The target was a DUF4907 domain-containing protein from Flavobacterium sp. 9R, possibly a single domain of it: MIINVLTKNCWQNGQQFLKIKYKNGLPALVFAFFLYACSPKKEYQLETIKVNNGWGYTITLGDKTIIKQTIIPVISKEKSFETEKDALKLGTLVVDKLNHDLSPTITKKDIILLAIKI

The starting design was a 76-residue minibinder: DETVFAGIEKDDNGNLSKLQIYYSDDDDRVILNIQVGGKRERFKLSREEAKRRAREVAAKLSPEQARVVELMIRDL

Modelled complex:
């Protein structure tokens, strides 16, 4: 088998580059297929929600709600976000933390830096 | 007051509708506010006891929610 002989010499990935050179015409189609194969597996999705006295957000993974935050964290008062924009700003930070395998913990500094209305 | 946590509010089959974790710099204690169904409980605990209690709550959650609780515990 010709491929087997070549693969022994190219376990360091050299032969894989030659295949890519031959099919230079359709990089976009391969790239799109790669996105489909990776994207739907585990991605946190953020939505804002309207609640009685303001706004909150939900974060889902697949079909499952992971976080529902209807009050501003950090402050002692149980108060919802005043605006959808504030809920979105903080929810975006939480999603970013989760995507980097960081704790979704929010500090007082975060509230100040994001200018969340309290 | 230095570190404050986003709550998991949710519910259905697991009955957990709120878990909030606060850290108090003044006395090095953790406050857990837990609401399961209509029952609210508030605990003021050492860091280690708070981690243990939060893991007990996580055992009743979906795997995805439990993962989030474990991430939060790493910060305590």
């Amino acid at each position: 088998m010709i491929i087997n002989v070549l693969t022994k010499n190219c376990w360091q990935n050299g032969q894989q580059f030659l295949k890519i050179k031959y099919k230079n015409g359709l990089p976009a189609l391969v790239f799109a297929f790669f996105l489909y194969a990776c994207s739907p597996k585990k991605e946190y999705q953020l939505e804002t929600i309207k609640v009685n006295n303001g706004w909150g957000y939900t974060i889902t993974l697949g079909d499952k709600t992971i976080i529902k935050q209807t009050i501003i964290p950090v402050i002692s008062k149980e108060k919802s976000f005043e605006t959808e924009k504030d809920a979105l700003k903080l929810g975006t930070l939480v999603v970013d933390k989760l995507n980097h395998d960081l704790s979704p913990t929010i500090t007082k500094k975060d509230i100040i830096l994001l200018a969340i209305k309290i | 007051d230095e570190t404050v946590f986003a709550g998991i509010e949710k519910d259905d089959n697991g009955n957990l509708s709120k878990l909030q974790i606060y850290y108090s710099d003044d006395d090095d204690r953790v406050i857990l506010n837990i609401q399961v169904g209509g029952k609210r409980e508030r605990f003021k605990l050492s860091r280690e006891e708070a981690k243990r209690r939060a893991r007990e709550v996580a055992a009743k959650l979906s795997p995805e929610q439990a993962r989030v609780v474990e991430l939060m515990i790493r910060d305590l």

The site comprised target strand residues L61 and K64 to Q69, the loop from T70 to V74, and the stretch from L98 to K108, with K42, Y44 and E78 also nearby. The binder met it mainly through its first strand, the following loop and its second helix. All structures and binding outcomes here came from computation, not experiment.

Each design was compared with the reference, meaning the best design up to that point. Swap positions always refer to the binder.

## Design 1

The swaps were F to V at position 5, which had grazed target T105, and E to N at position 9, which had packed against target K68 and T70 and hydrogen-bonded to T70. Predicted binding was about level, and neither was kept. V5 rested on target P73, while N9 retained only K68. The changes may have offset each other, or neither mattered much here.

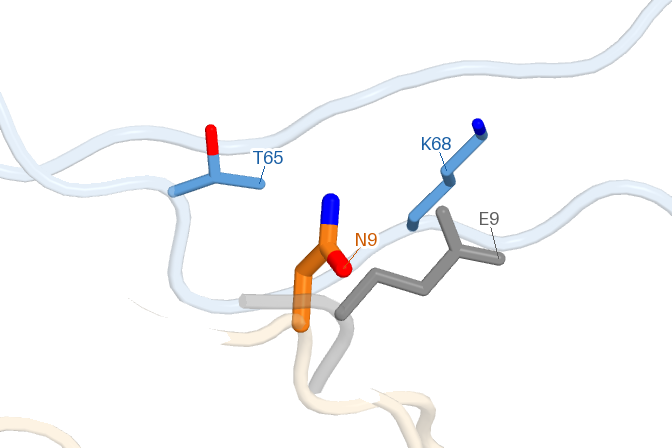
E to N at position 9 near target T65 and K68, with the old binder overlaid on the new pose (old side chain gray, new orange, target blue). The close-ups each come from a single predicted structure, whose polar contacts are dashed; the discussion ignores those that don't recur across predictions.

## Design 2

E to I at position 64 was paired with R to Q at position 67. In the binder's second helix, E64 had lain against target L61, K64 and I66, and R67 had formed a salt bridge with target D101. The design was a poorer predicted binder and was dropped. Its placement was uncertain, but removing charges beside oppositely charged target residues was a plausible cause.

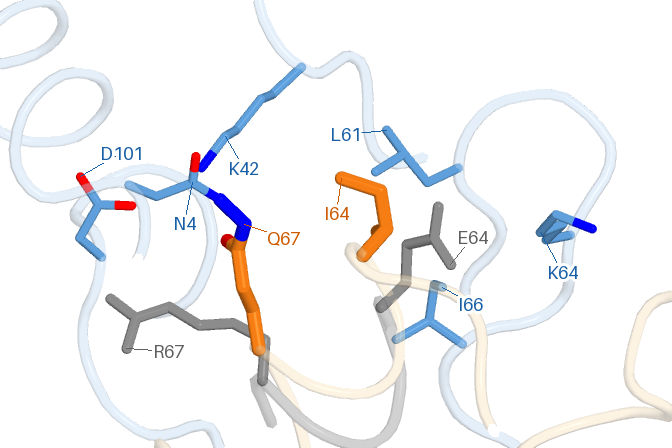
E to I at position 64 and R to Q at position 67, with target K42, L61, K64, I66 and D101.

## Design 3

The single swap, K to Y at position 18, affected a second-strand residue with no persistent target contact. The score hardly moved, and the reference stood. Y18 also stayed clear of the target, which probably explained the indifference.

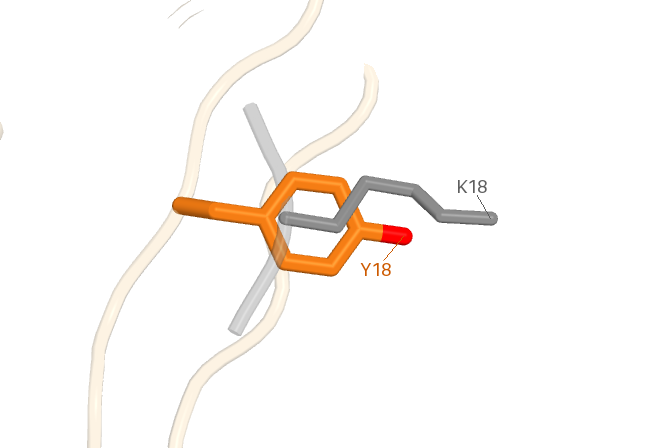
K to Y at position 18, with the old binder overlaid on the new pose and no target residue close enough to draw.

## Design 4

This design combined K to M at position 18, Q to E at 65, L to Q at 71 and R to Y at 74. Binder K18 had been free of the target, while Q65 and R74 had hydrogen-bonded to the backbone of target T65 and D101, respectively. Binder L71 had packed along target D101 to S103. The set was predicted to diminish binding and was discarded. No reliable pose emerged, so the helix contacts were only suspects.

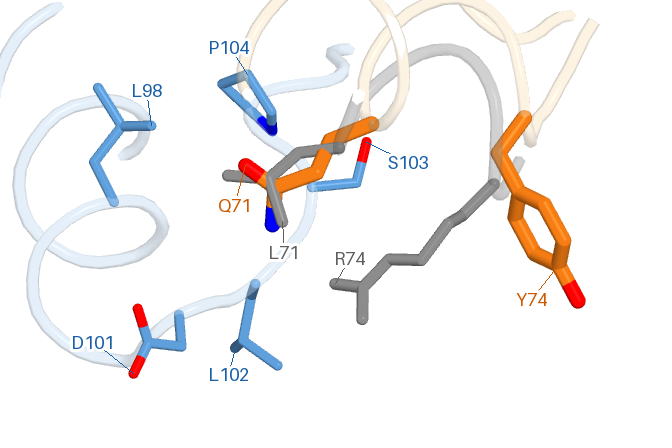
L to Q at position 71 and R to Y at position 74, beside target L98 and D101 to P104.

## Design 5

E to L at position 64 alone replaced the glutamate lying against target L61, K64 and I66. The result was inferior by the score and was not kept. The binder could not be placed with confidence. Despite the hydrophobic neighbors, this position seemed to prefer an acid, perhaps because of the target lysine.

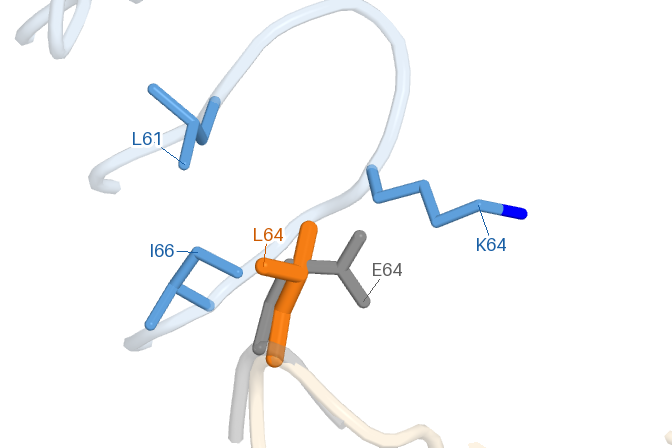
E to L at position 64, with target L61, K64 and I66.

## Design 6

The swaps were D to L at position 1, A to I at 6, Q to E at 20 and L to E at 71. Binder D1 had lacked a stable contact, A6 had brushed target Q69 and P104, Q20 had brushed target I71, and L71 had packed along target D101 to S103. A predicted loss followed, and all were rejected. The pose was unresolved, although an acid beside target D101 could have been repelled.

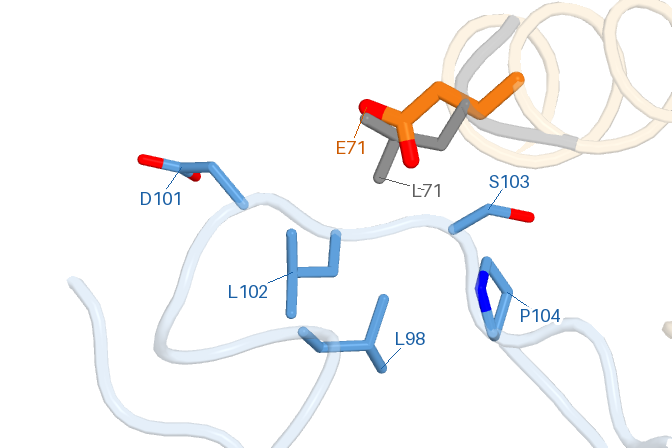
L to E at position 71, near target L98 and D101 to P104.

## Design 7

I to F at position 8 enlarged a side chain that had lightly touched target I66 and K68. Predicted binding was essentially unchanged, so isoleucine stayed. F8 only skimmed target I66, I67 and K68, suggesting that the ring added little useful packing.

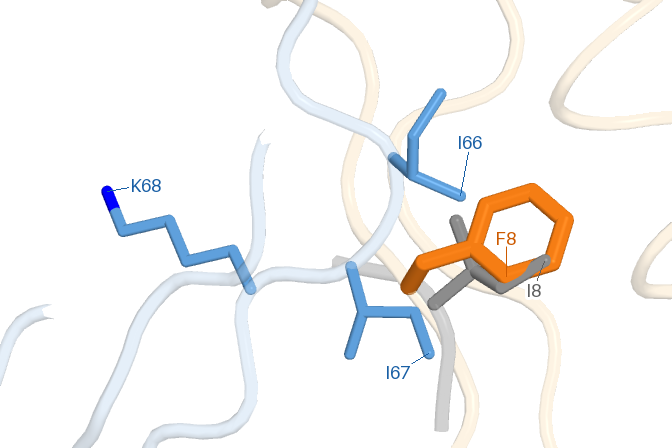
I to F at position 8, with target I66, I67 and K68.

## Design 8

V to F at position 4 came with A to P at 6, E to K at 64 and L to Y at 71. Binder V4 had packed on target P73 and V74 and shared a backbone hydrogen bond with target I106, while A6 had grazed target Q69 and P104. Binder E64 and L71 had met the target around K64 and L102, respectively. This was a far poorer predicted binder and was abandoned. With no dependable pose, possible causes included proline distorting the strand, crowding by the rings, and the charge reversal.

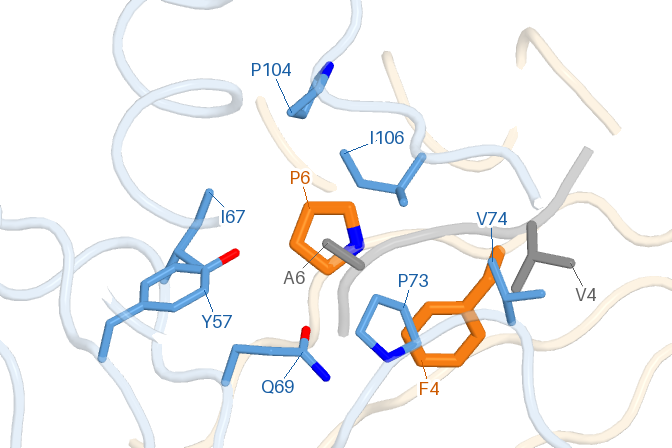
V to F at position 4 and A to P at position 6, with target Q69, P73, V74, P104 and I106.

## Design 9

The swaps were T to N at position 3, K to F at 10, G to D at 14 and D to S at 27. Binder T3 had packed on target T105 and K10 had grazed target T65, while the others had no lasting contact. Together they were predicted to boost binding, and the design became the reference.

N3 lay loosely near target V74 and I106 to K108, F10 still grazed target T65, and D14 and S27 remained free. Binder V4 moved onto target T105, losing its bond to target I106, and binder F5 settled on target P73. The strand may have found a better alignment, though no single swap could be credited.

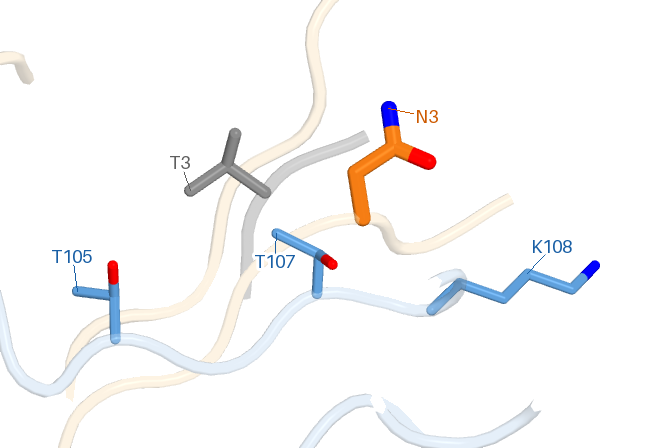
T to N at position 3, with target T105, T107 and K108.

## Design 10

E to P at position 2 accompanied Q to H at position 20. The old residues had made only glancing contact, E2 with target V74 and K108 and Q20 with target I71. The pair gave a predicted gain and was carried forward. P2 remained just as peripheral, and H20 had no consistent partner, so the contacts did not explain the result.

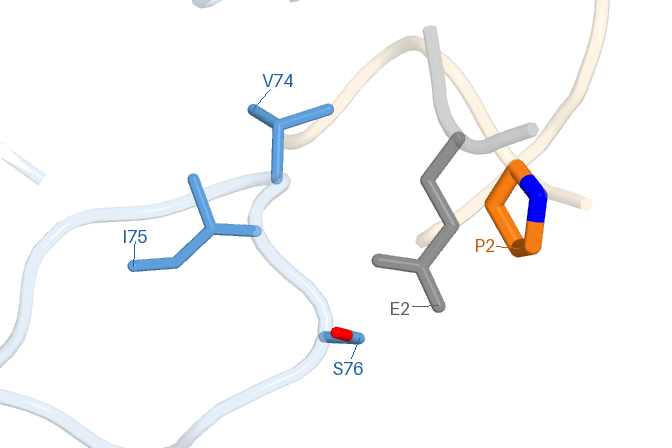
E to P at position 2, near target V74, I75 and S76.

## Design 11

This design carried E to D at position 9, E to R at 64, Q to D at 65 and R to Q at 74. In the reference, binder E9 packed on target K68, and binder E64 formed a salt bridge with target K42. Binder Q65 and R74 bonded to the backbone of target T65 and D101. The predicted loss was large, and the reference was retained. No trustworthy pose was found, but an arginine facing target K42 was a likely contributor.

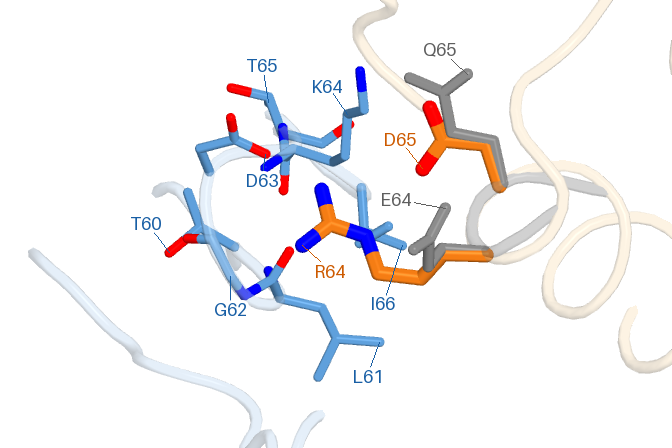
E to R at position 64 and Q to D at position 65, overlaid on the earlier pose beside target T60 to I66.

## Design 12

The swaps were N to L at position 3, A to I at 6, F to V at 10 and K to P at 39. Binder N3 had shared a backbone bond with target K108, A6 had packed on target T105, F10 had skimmed target T65, and K39 had no regular contact. The design was far inferior by the score and was set aside. The binder shifted, none of the new residues held a contact, and binder F5 lost target P73 and I106. Extra bulk at positions 3 and 6 may have dislodged the strand.

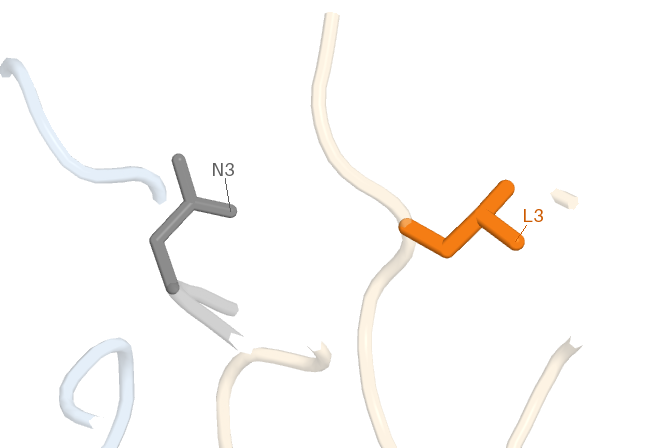
N to L at position 3, with the old binder overlaid on the new pose and no target residue within drawing range.

## Design 13

I to M at position 8 changed a residue that now packed against target I66 and I67. It yielded a better predicted binder, which became the reference. M8 itself touched target I66 to K68 only lightly. However, binder D1 gained a salt bridge with target K108, and binder F5 and E9 reached target I106 and Q69, respectively. A flexible, unbranched side chain perhaps let the whole strand sit more snugly.

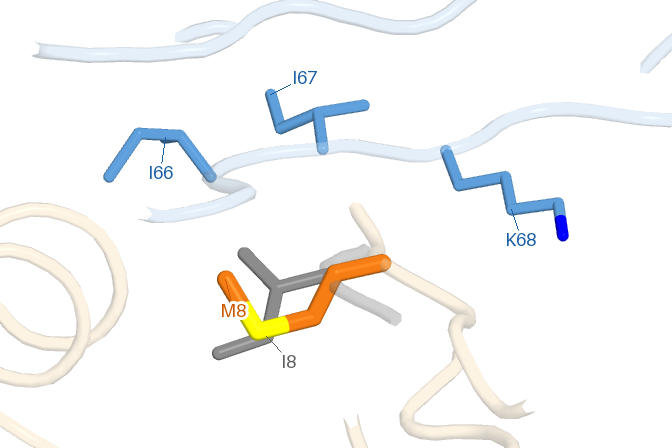
I to M at position 8, with target I66, I67 and K68.

## Design 14

L to Q at position 71 was made alone, at a residue whose backbone hydrogen-bonded to target S103. It was predicted to diminish binding sharply and was not adopted. Q71 kept that bond and added one to the backbone of target L102. Yet binder D1 lost target K108, F5 lost its packing on target I106, and E9 lost its backbone bond to target K68. Leucine's nonpolar shape may have helped seat the binder in a way the new bond could not replace.

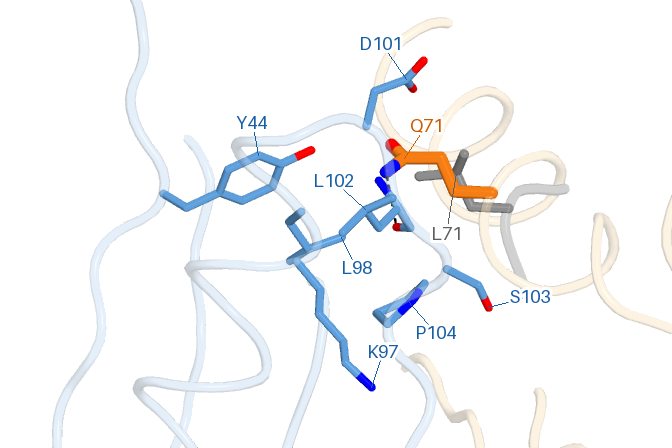
L to Q at position 71, among target Y44, K97, L98 and D101 to P104.

## Design 15

F to M at position 5 was combined with L to I at position 71. Binder F5 had packed on target Q69, P73 and I106, and L71 had bonded through its backbone to target S103. A large predicted loss ruled out the pair. M5 kept its backbone bond to target I106 but packed only on P73. Binder I71 touched target S103 without the bond, and binder F10 and D14 lost hold of target T65. Hydrophobicity alone seemed insufficient, though either swap could have been responsible.

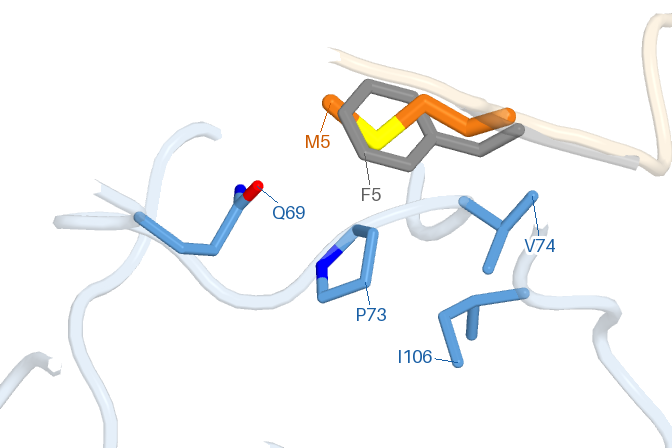
F to M at position 5, with target Q69, P73, V74 and I106.

## Design 16

The swaps were P to A at position 2, A to R at 6, D to L at 12 and R to E at 74. Binder P2 had brushed target V74 and K108, and D12 target K68. Binder A6 had packed on target T105, and R74 had bonded to the backbone of target D101. The design was a much poorer predicted binder and was rejected. The pose moved, leaving A2, L12 and E74 detached and R6 skimming target V74 and T105 to T107. Crowding at position 6 and an acid near target D101 were both plausible causes.

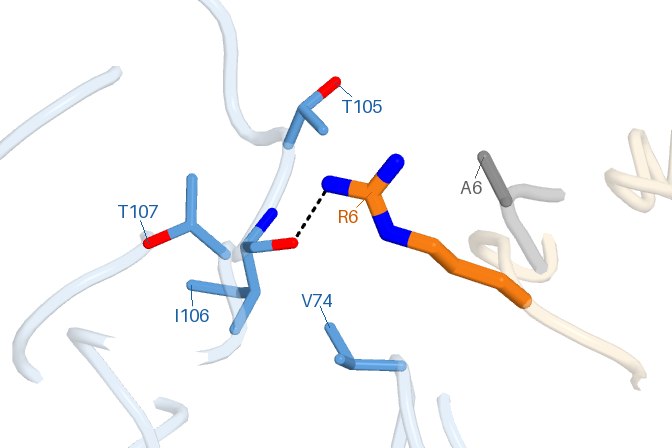
A to R at position 6, with the old binder overlaid on the new pose near target V74 and T105 to T107.

## Design 17

F to E at position 5 came with F to V at 10, Y to E at 22 and E to K at 49. Binder F5 had covered target Q69, P73 and I106, and F10 now packed on target T65 and I66. Binder Y22 had grazed target P73 and V74, while E49 had no steady partner. The combination was markedly inferior by the score and was not kept. E5 packed on target P73 and V74 and bonded to the V74 backbone, V10 made only faint contact, and E22 and K49 were unengaged. Losing the aromatic packing probably outweighed the new bond.

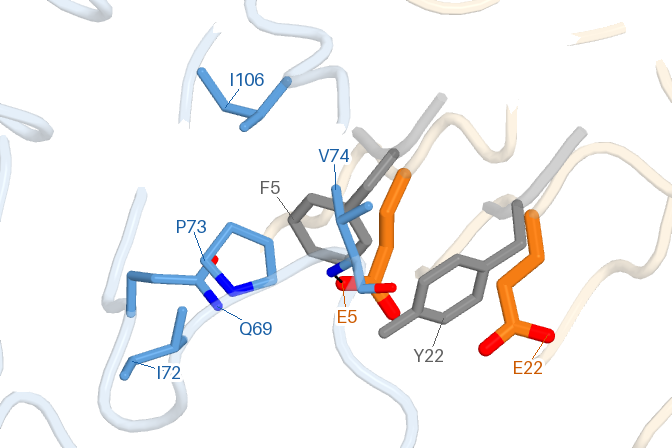
F to E at position 5 and Y to E at position 22, with target Q69, I72, P73, V74 and I106.

## The final design

Design 13 was the best overall, a far better predicted binder than the start, with a confidently modelled interface. It carried the swaps of designs 9, 10 and 13, giving binder P2, N3, M8, F10, D14, H20 and S27.

Its sequence was: DPNVFAGMEFDDNDNLSKLHIYYSDDSDRVILNIQVGGKRERFKLSREEAKRRAREVAAKLSPEQARVVELMIRDL

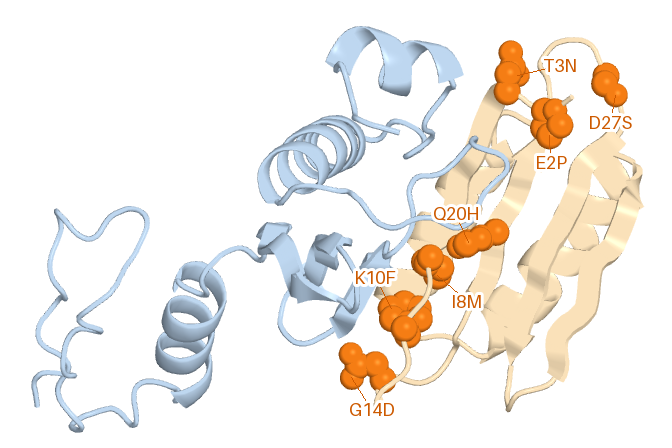
The final complex, with the target pale blue, the binder pale orange and side chains that differ from the start as orange spheres.

## What the predictions favored

The predictions favored a first strand held by backbone bonds, from binder N3 and F5 to target K108 and I106, and from E9 in the following loop to target K68. Binder F5 packed on target Q69, P73 and I106, and F10 on target T65 and I66. Aromatic rings appeared to suit both positions, although neither was tested alone and valine at 5 was tolerated in design 1. A small residue at 6 and a flexible methionine at 8 completed this face.

On the second helix, the predictions favored an acid at 64 near target K42 and K64, and leucine at 71 beside target S103, both supported by single swaps. Binder R67 and R74 engaged target D101, Q65 bonded to the backbone of target T65, and V68 and M72 supplied nonpolar packing against target I66, L98 and P104.

The swaps to avoid, by these predictions, were a hydrophobic residue at 64 and glutamine at 71. Evidence from combined swaps also argued against a positive charge at 64, other replacements at 71, loss of either helix arginine, and bulk or proline at 6.